# A nanobody against holo-[acyl-carrier-protein] synthase

A tryptophan in a glycine-rich loop marks this site on holo-[acyl-carrier-protein] synthase from Planctomycetota. Beside the loop, helices present aromatic side chains and arginines. Every structure and outcome here comes from prediction, and no binding has been measured.

Target: MSEIIGVGAEITECLRVARMIDRYGEQFVDRVFTKEEVRFCRDRKFPSRHFAAHWAAKQAVLRALGLSWGRGINWRDMEIRSNGSGGWTVALRGAVRDHVEQIGATRILVAMAHCRTYATGYATALGARSNDD

Starting nanobody: QVQLVESGGALVQPGGSLRLSCAASGFDIRLSIMRWYRQAPGKEREWVAGMMFFMDMISYEDSVKGRFTISRDDARNTVYLQMNSLKPEDTAVYYCNVWDKRQYWGQGTQVTVSS

This is the structural model for those sequences.
Amino acid sequence: MSEIIGVGAEITECLRVARMIDRYGEQFVDRVFTKEEVRFCRDRKFPSRHFAAHWAAKQAVLRALGLSWGRGINWRDMEIRSNGSGGWTVALRGAVRDHVEQIGATRILVAMAHCRTYATGYATALGARSNDD
Amino acid sequence: QVQLVESGGALVQPGGSLRLSCAASGFDIRLSIMRWYRQAPGKEREWVAGMMFFMDMISYEDSVKGRFTISRDDARNTVYLQMNSLKPEDTAVYYCNVWDKRQYWGQGTQVTVSS
Repeated sequence: MSEIIGVGAEITECLRVARMIDRYGEQFVDRVFTKEEVRFCRDRKFPSRHFAAHWAAKQAVLRALGLSWGRGINWRDMEIRSNGSGGWTVALRGAVRDHVEQIGATRILVAMAHCRTYATGYATALGARSNDD
Repeated sequence: QVQLVESGGALVQPGGSLRLSCAASGFDIRLSIMRWYRQAPGKEREWVAGMMFFMDMISYEDSVKGRFTISRDDARNTVYLQMNSLKPEDTAVYYCNVWDKRQYWGQGTQVTVSS
């Protein structure tokens, strides 16, 4: 049985993310999101809501891992991916992946949702606890 | 040509205050994630504080929280670290760092807190 290492949640106003996209355009978008995430979000009817959801999901992942975005985290080192069945996964690289390996996390569960006004992200980091088994 | 130049490091007594500056050129700090790190003699470089300007977010390492304050002057393209209630364990070379397609580091500024 897997052990929960951490849980994270985030809520973000869609308008805040939309304003950042309007004001900074590709400079903001390319800093935070991978090319695949941008393609996915821009293919949606309301792209800014999906960008906000991806942002919230990435923040939730960091919280579940006990990381601060300020500890040399490159946001593009987290890639939120659709699994094709309405669910989500996250691919990790760089410093975030190194941290995951250090804390013994073997799986990260991700969920996200949005409405017109808000987007949310949830993450659970799972691993095995050797001393409590 | 991205450059970061730290200044303001000095020798101070415990309980004293210093303000460090990181002057940036070659990029716009408003679109950046700016961070402060420090490295004490014989130790690994450790993160101290970070600012993500475009989302108006600031984060601090637990041991400096409440004592250190990061701020900015957009017109001067400069980030500051106000350090209050300084302790001997704050003694280190302080570096600013930016991620803008790659990492850039300043040369560092020495802070020494000595009783």

Numbering runs sequentially along each chain, rather than by an antibody scheme. Each round makes substitutions in the template, the best binder so far, and is judged against it.

## The helical face and the loop beside it

Could L31S+G50R+F54M+S59A boost predicted binding? No, it likely reduces it. The binder's Leu31 and Phe54 lie against the target's helices, Leu31 at Tyr24 and Gln27, and Phe54 at Met20, Phe28, Arg31 and Val32. Serine gives up nonpolar surface at 31, but the variant has no reliable pose in which to check the effect.

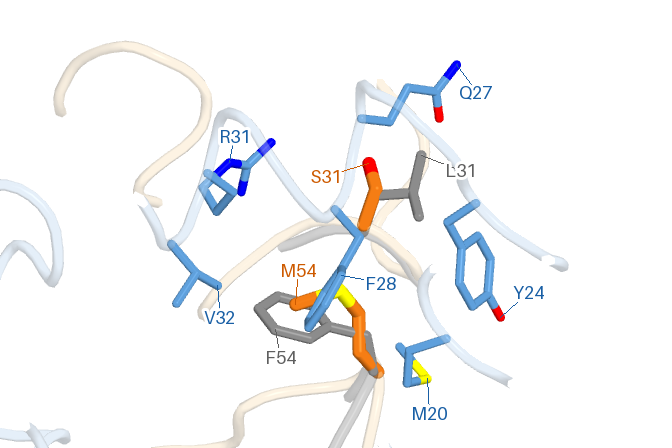
F54M and L31S, overlaid on the template's pose near target Tyr24, Gln27 and Phe28, with old side chains gray, new ones orange and target residues blue. Throughout, dashed lines are the polar contacts of just the one model drawn; some don't hold up in repeat predictions, and the text doesn't count them.

Does I33A+F54V make the binder hold the target better? No, it is predicted to bind worse. The binder's Ile33 rests against target Trp69, so these smaller side chains may leave gaps at both loop and helices. The variant's placement is uncertain.

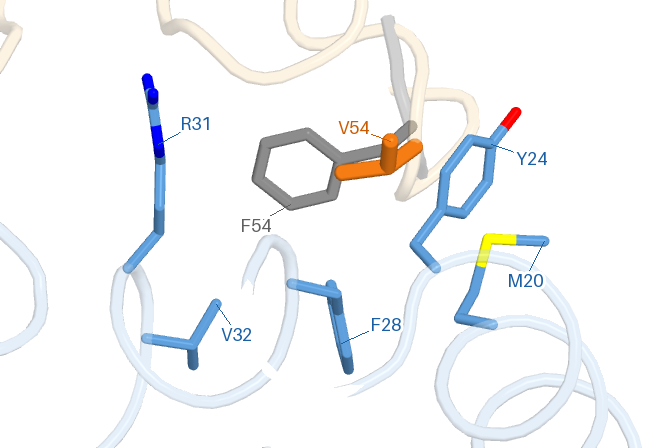
F54V beside target Met20, Phe28, Arg31 and Val32.

Does M52Y+D100Y sacrifice predicted strength? Yes, computed strength drops. The binder's Met52 nestles among target Trp55, Trp69 and Trp75, while its Asp100 forms a salt bridge with target Arg31. Tyrosines put a hydroxyl into that nonpolar cluster and remove the charge pair, though without a dependable pose neither can be blamed.

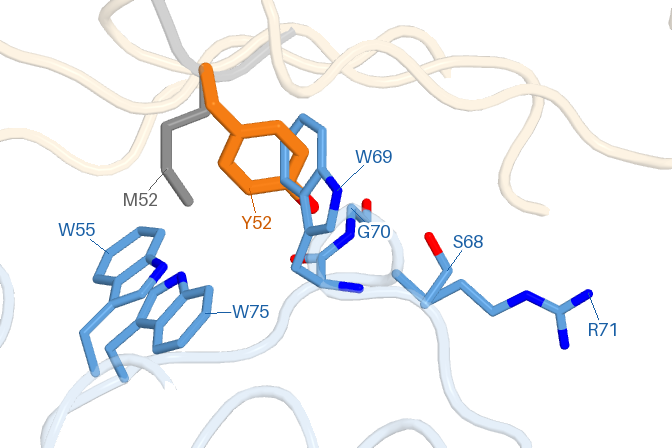
M52Y, overlaid on the template's pose near target Trp55, Trp69 and Trp75.

Could G50L+S59V strengthen the modelled interaction? No, it likely weakens it. The binder's Gly50 only grazes target Trp69, and its Ser59 hydrogen-bonds to target Ser68. Valine cannot make that bond and leucine may crowd the loop, but no trustworthy pose emerges.

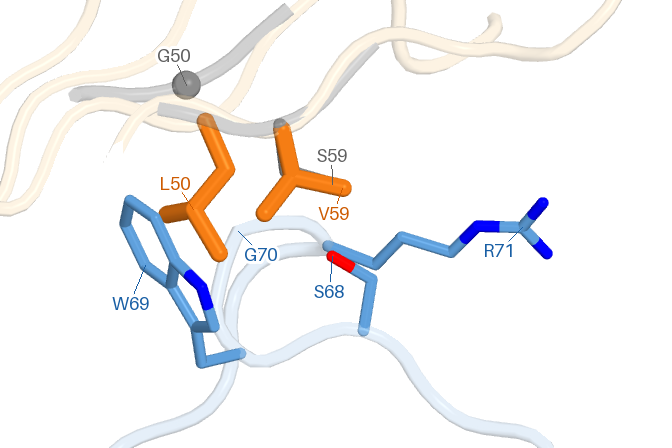
S59V and G50L, overlaid on the template's pose along target Ser68 to Arg71.

Does L31H+R35Q+S59Y+W99Y improve the predicted hold? No, it is expected to bind worse. Binder residues Arg35, Ser59 and Trp99 meet the target loop at Gly72, Trp69 and Asn74 respectively, and Leu31 meets a helix. With all of these altered and the pose unresolved, the cause is unclear.

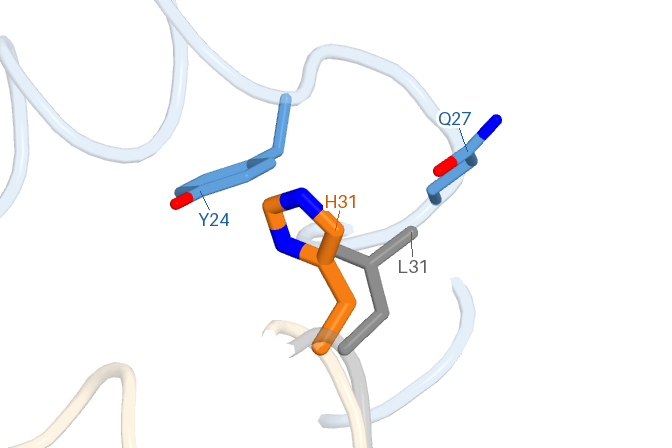
L31H, overlaid on the template's pose near target Tyr24 and Gln27.

Does L31W+R35H+G50R+D100N cost predicted strength? Yes, modelled strength falls, and the binder finds no convincing position. Asparagine loses the salt bridge to target Arg31, and a new arginine at 50 could be unwelcome near target Arg71. Both explanations are tentative.

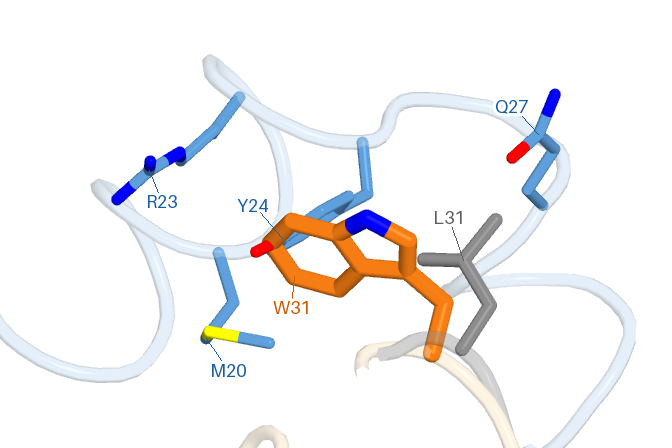
L31W, overlaid on the template's pose near target Arg23, Tyr24 and Gln27.

Could L31N+G50F+F54G+I58K boost expected binding? No, it likely reduces it. Nonpolar surface facing the target's helices is stripped away, while a ring and a charge arrive at binder positions that only skim target Trp69. The pose is again unreliable, and the starting design remains the template.

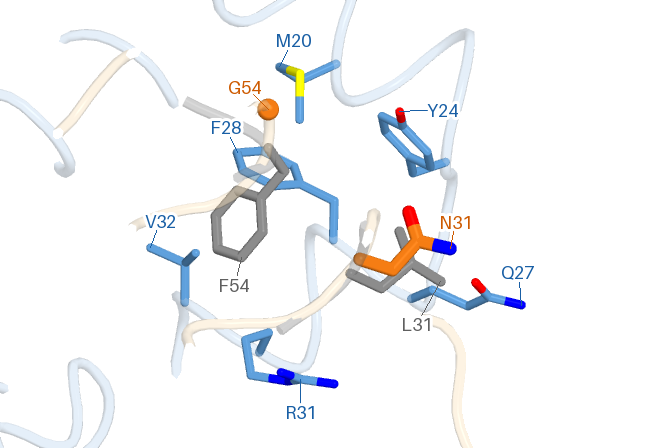
F54G and L31N, overlaid on the template's pose near target Tyr24, Phe28 and Arg31.

## The tryptophan cluster and the target's Arg31

Does M52F make the binder hold the target better? Yes, predicted binding goes up, and this becomes the template. The binder's Phe52 keeps methionine's contacts with target Trp55, Trp69 and Trp75, and also reaches Arg31 and Val32. A broad, nonpolar ring probably fills this aromatic pocket more completely. Nearby, binder Arg35 gains a hydrogen bond to the backbone of target Trp69, although binder Leu31 loses touch with target Tyr24.

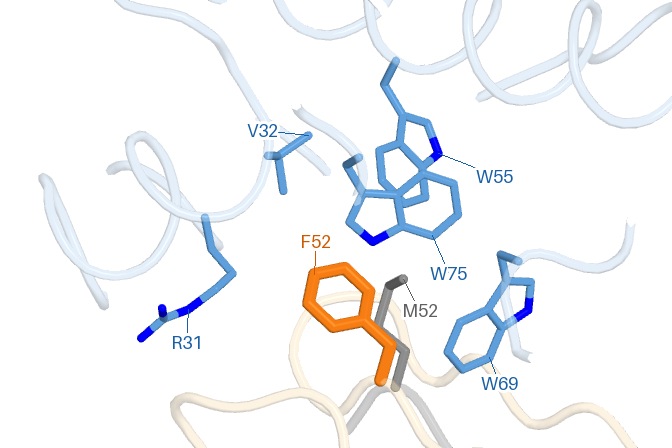
M52F among target Arg31, Val32, Trp55, Trp69 and Trp75.

Does G50D sacrifice predicted strength? Yes, computed strength declines. Where glycine brushed target Trp69, the binder's Asp50 forms a salt bridge with target Arg31, and the binder adopts a different pose. The charge pair apparently does not make up for leaving the earlier arrangement.

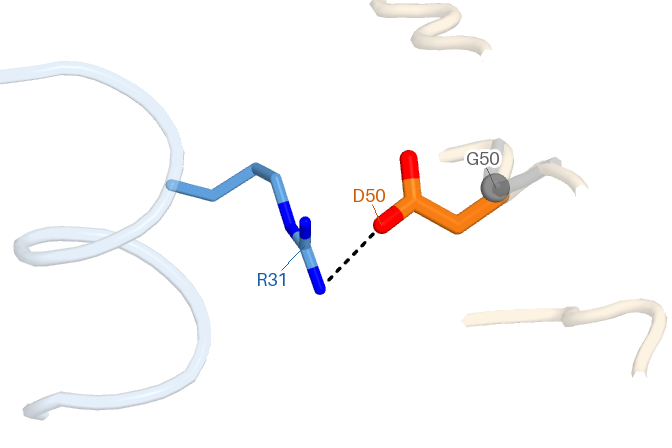
G50D near target Arg31, with the old binder overlaid on the new pose.

Could K101E boost modelled binding? No, it likely stays level, so the template stands. Reversing a charge near target Arg31 looks attractive, but the binder's Lys101 makes only glancing contact and Glu101 makes no lasting contact. The position seems too peripheral to matter.

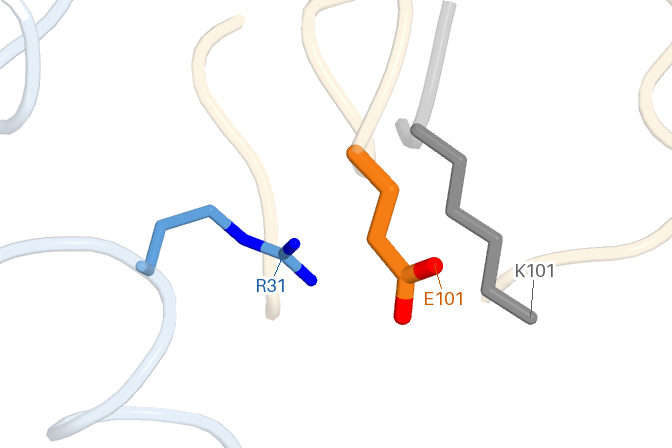
K101E near target Arg31.

Does F52M+F54M improve the predicted hold? No, it is expected to bind worse. The binder's Met52 still touches target Trp55 and Trp69 but loses Arg31, Val32 and Trp75. Its Met54 keeps target Tyr24 and Phe28, trading Gln27 for Arg31. Since M52F helped alone, undoing it is the likelier cause.

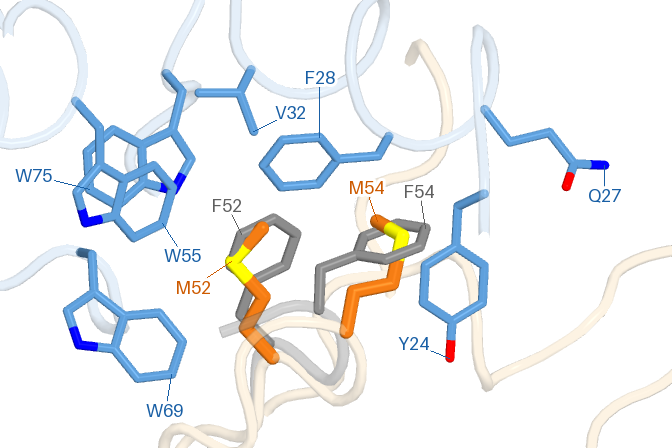
F52M and F54M near target Tyr24, Phe28, Trp55, Trp69 and Trp75.

Does F54M+D100L give up predicted strength? No, computed strength improves, and both substitutions are carried forward. The binder's Met54 meets target Tyr24, Gln27 and Phe28, just as phenylalanine did, while Leu100 replaces the salt bridge to target Arg31 with a light touch. That bridge is evidently dispensable here. Binder Leu31 regains target Tyr24 and binder Met55 reaches target Met20, but other contacts are lost, so the source of the gain is unclear.

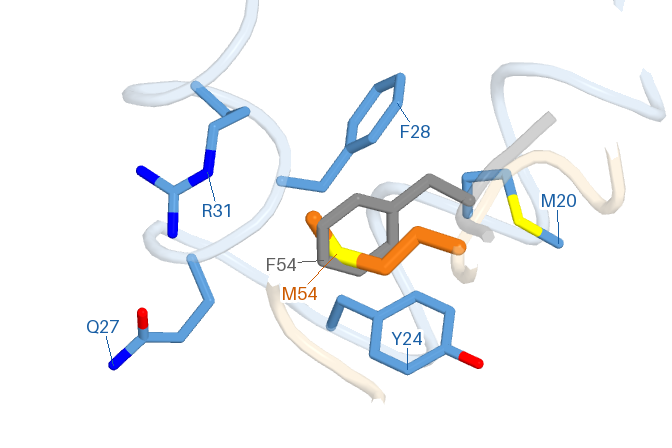
F54M beside target Tyr24, Gln27 and Phe28.

## The loop backbone and the rim of the site

Could L31V+M34V+G50D+S59A boost expected binding? Yes, it likely does, and this variant becomes the template. The binder's Asp50 now lies against target Trp69 and Gly70 and hydrogen-bonds to the backbone of Arg71 and Gly72. A carboxylate suits a loop's exposed amide groups. Binder Arg35 gains a bond to target Asn74, while it and binder Trp47 lose bonds to the loop backbone.

Elsewhere in the binder, Val31 loses target Tyr24 but keeps its backbone bond to Arg31, Ala59 gives up the bond to target Ser68, and Val34 has no lasting target contact. G50D alone was unfavorable in an earlier template, so its value seems to depend on its surroundings, and the credit belongs to the combination.

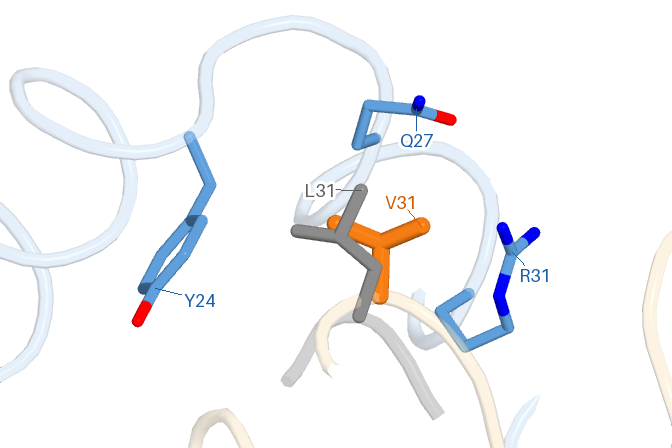
L31V beside target Tyr24, Gln27 and Arg31.

Does S32A+W99Q make the binder hold the target better? Yes, predicted binding rises, and both substitutions are kept. The binder's Gln99 retains tryptophan's contact with target Asn74 and adds a hydrogen bond, plausibly because two amides pair well. Its Ala32 only grazes target Arg31, as serine did, while its Leu100 settles against that arginine. The substitutions' separate effects are untested.

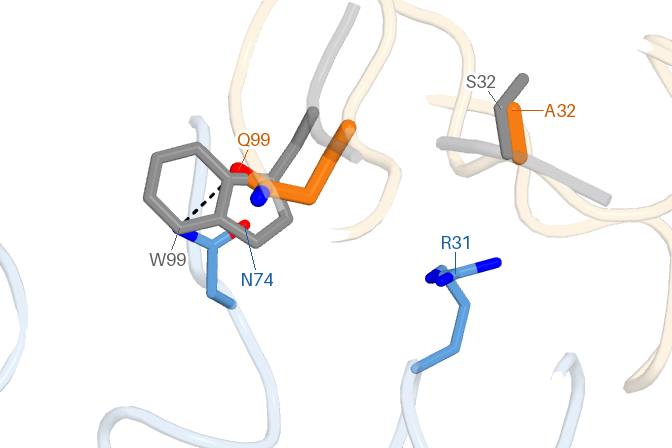
W99Q and S32A near target Asn74 and Arg31.

Does M54K+L100P sacrifice predicted strength? Yes, modelled strength falls sharply. The binder's Lys54 keeps target Tyr24 and gains Met20, but leaves Phe28 and Arg31 and brings a positive charge close to Arg23. Repulsion and lost nonpolar contact probably contribute. Binder Pro100 still touches target Arg31 but may distort CDR3, and binder Arg35 loses its bond to the backbone of target Gly72.

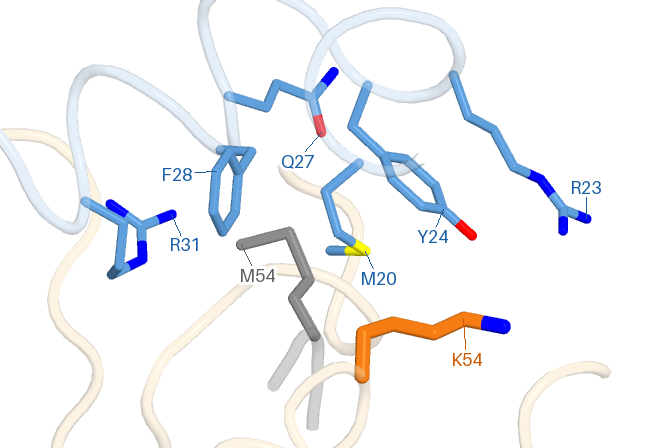
M54K near target Met20, Arg23, Tyr24 and Phe28.

## The whole interface

The best design is the template left by S32A+W99Q. It is predicted to bind far better than the starting nanobody, with a confidently modelled interface.

Final nanobody: QVQLVESGGALVQPGGSLRLSCAASGFDIRVAIVRWYRQAPGKEREWVADMFFMMDMIAYEDSVKGRFTISRDDARNTVYLQMNSLKPEDTAVYYCNVQLKRQYWGQGTQVTVSS

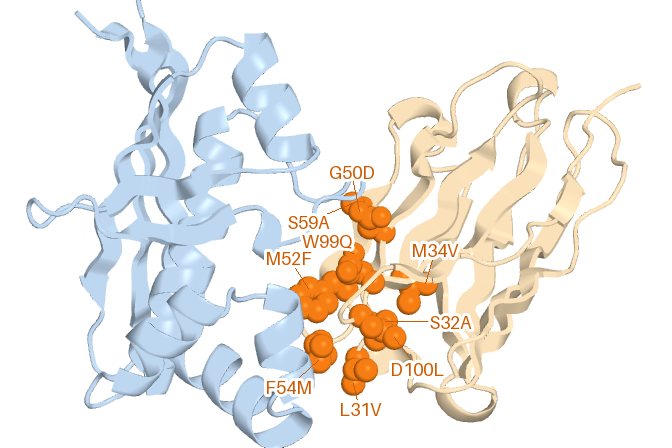
The final complex, with the target pale blue, the binder pale orange and side chains that differ from the start as orange spheres.

The predictions favor a nonpolar core, with phenylalanine at binder position 52 among target Trp55, Trp69 and Trp75, supported by the binder's Ile33, Met55 and Met57. That phenylalanine is the only gain traced to a single substitution. Binder position 54 suits a sizeable nonpolar side chain, such as methionine, against target Tyr24 and Phe28, with binder Val31 and Leu100 flanking target Arg31.

Along the target loop, the predictions favor hydrogen-bonding partners: binder Arg35 and, in the right surroundings, Asp50 for the backbone, and Gln99 for target Asn74. They argue against lysine or very small residues at binder position 54, bulky ones at 50 and proline at 100, although each was tried only in combination. They give no reason to add acidic residues merely to pair with target Arg31.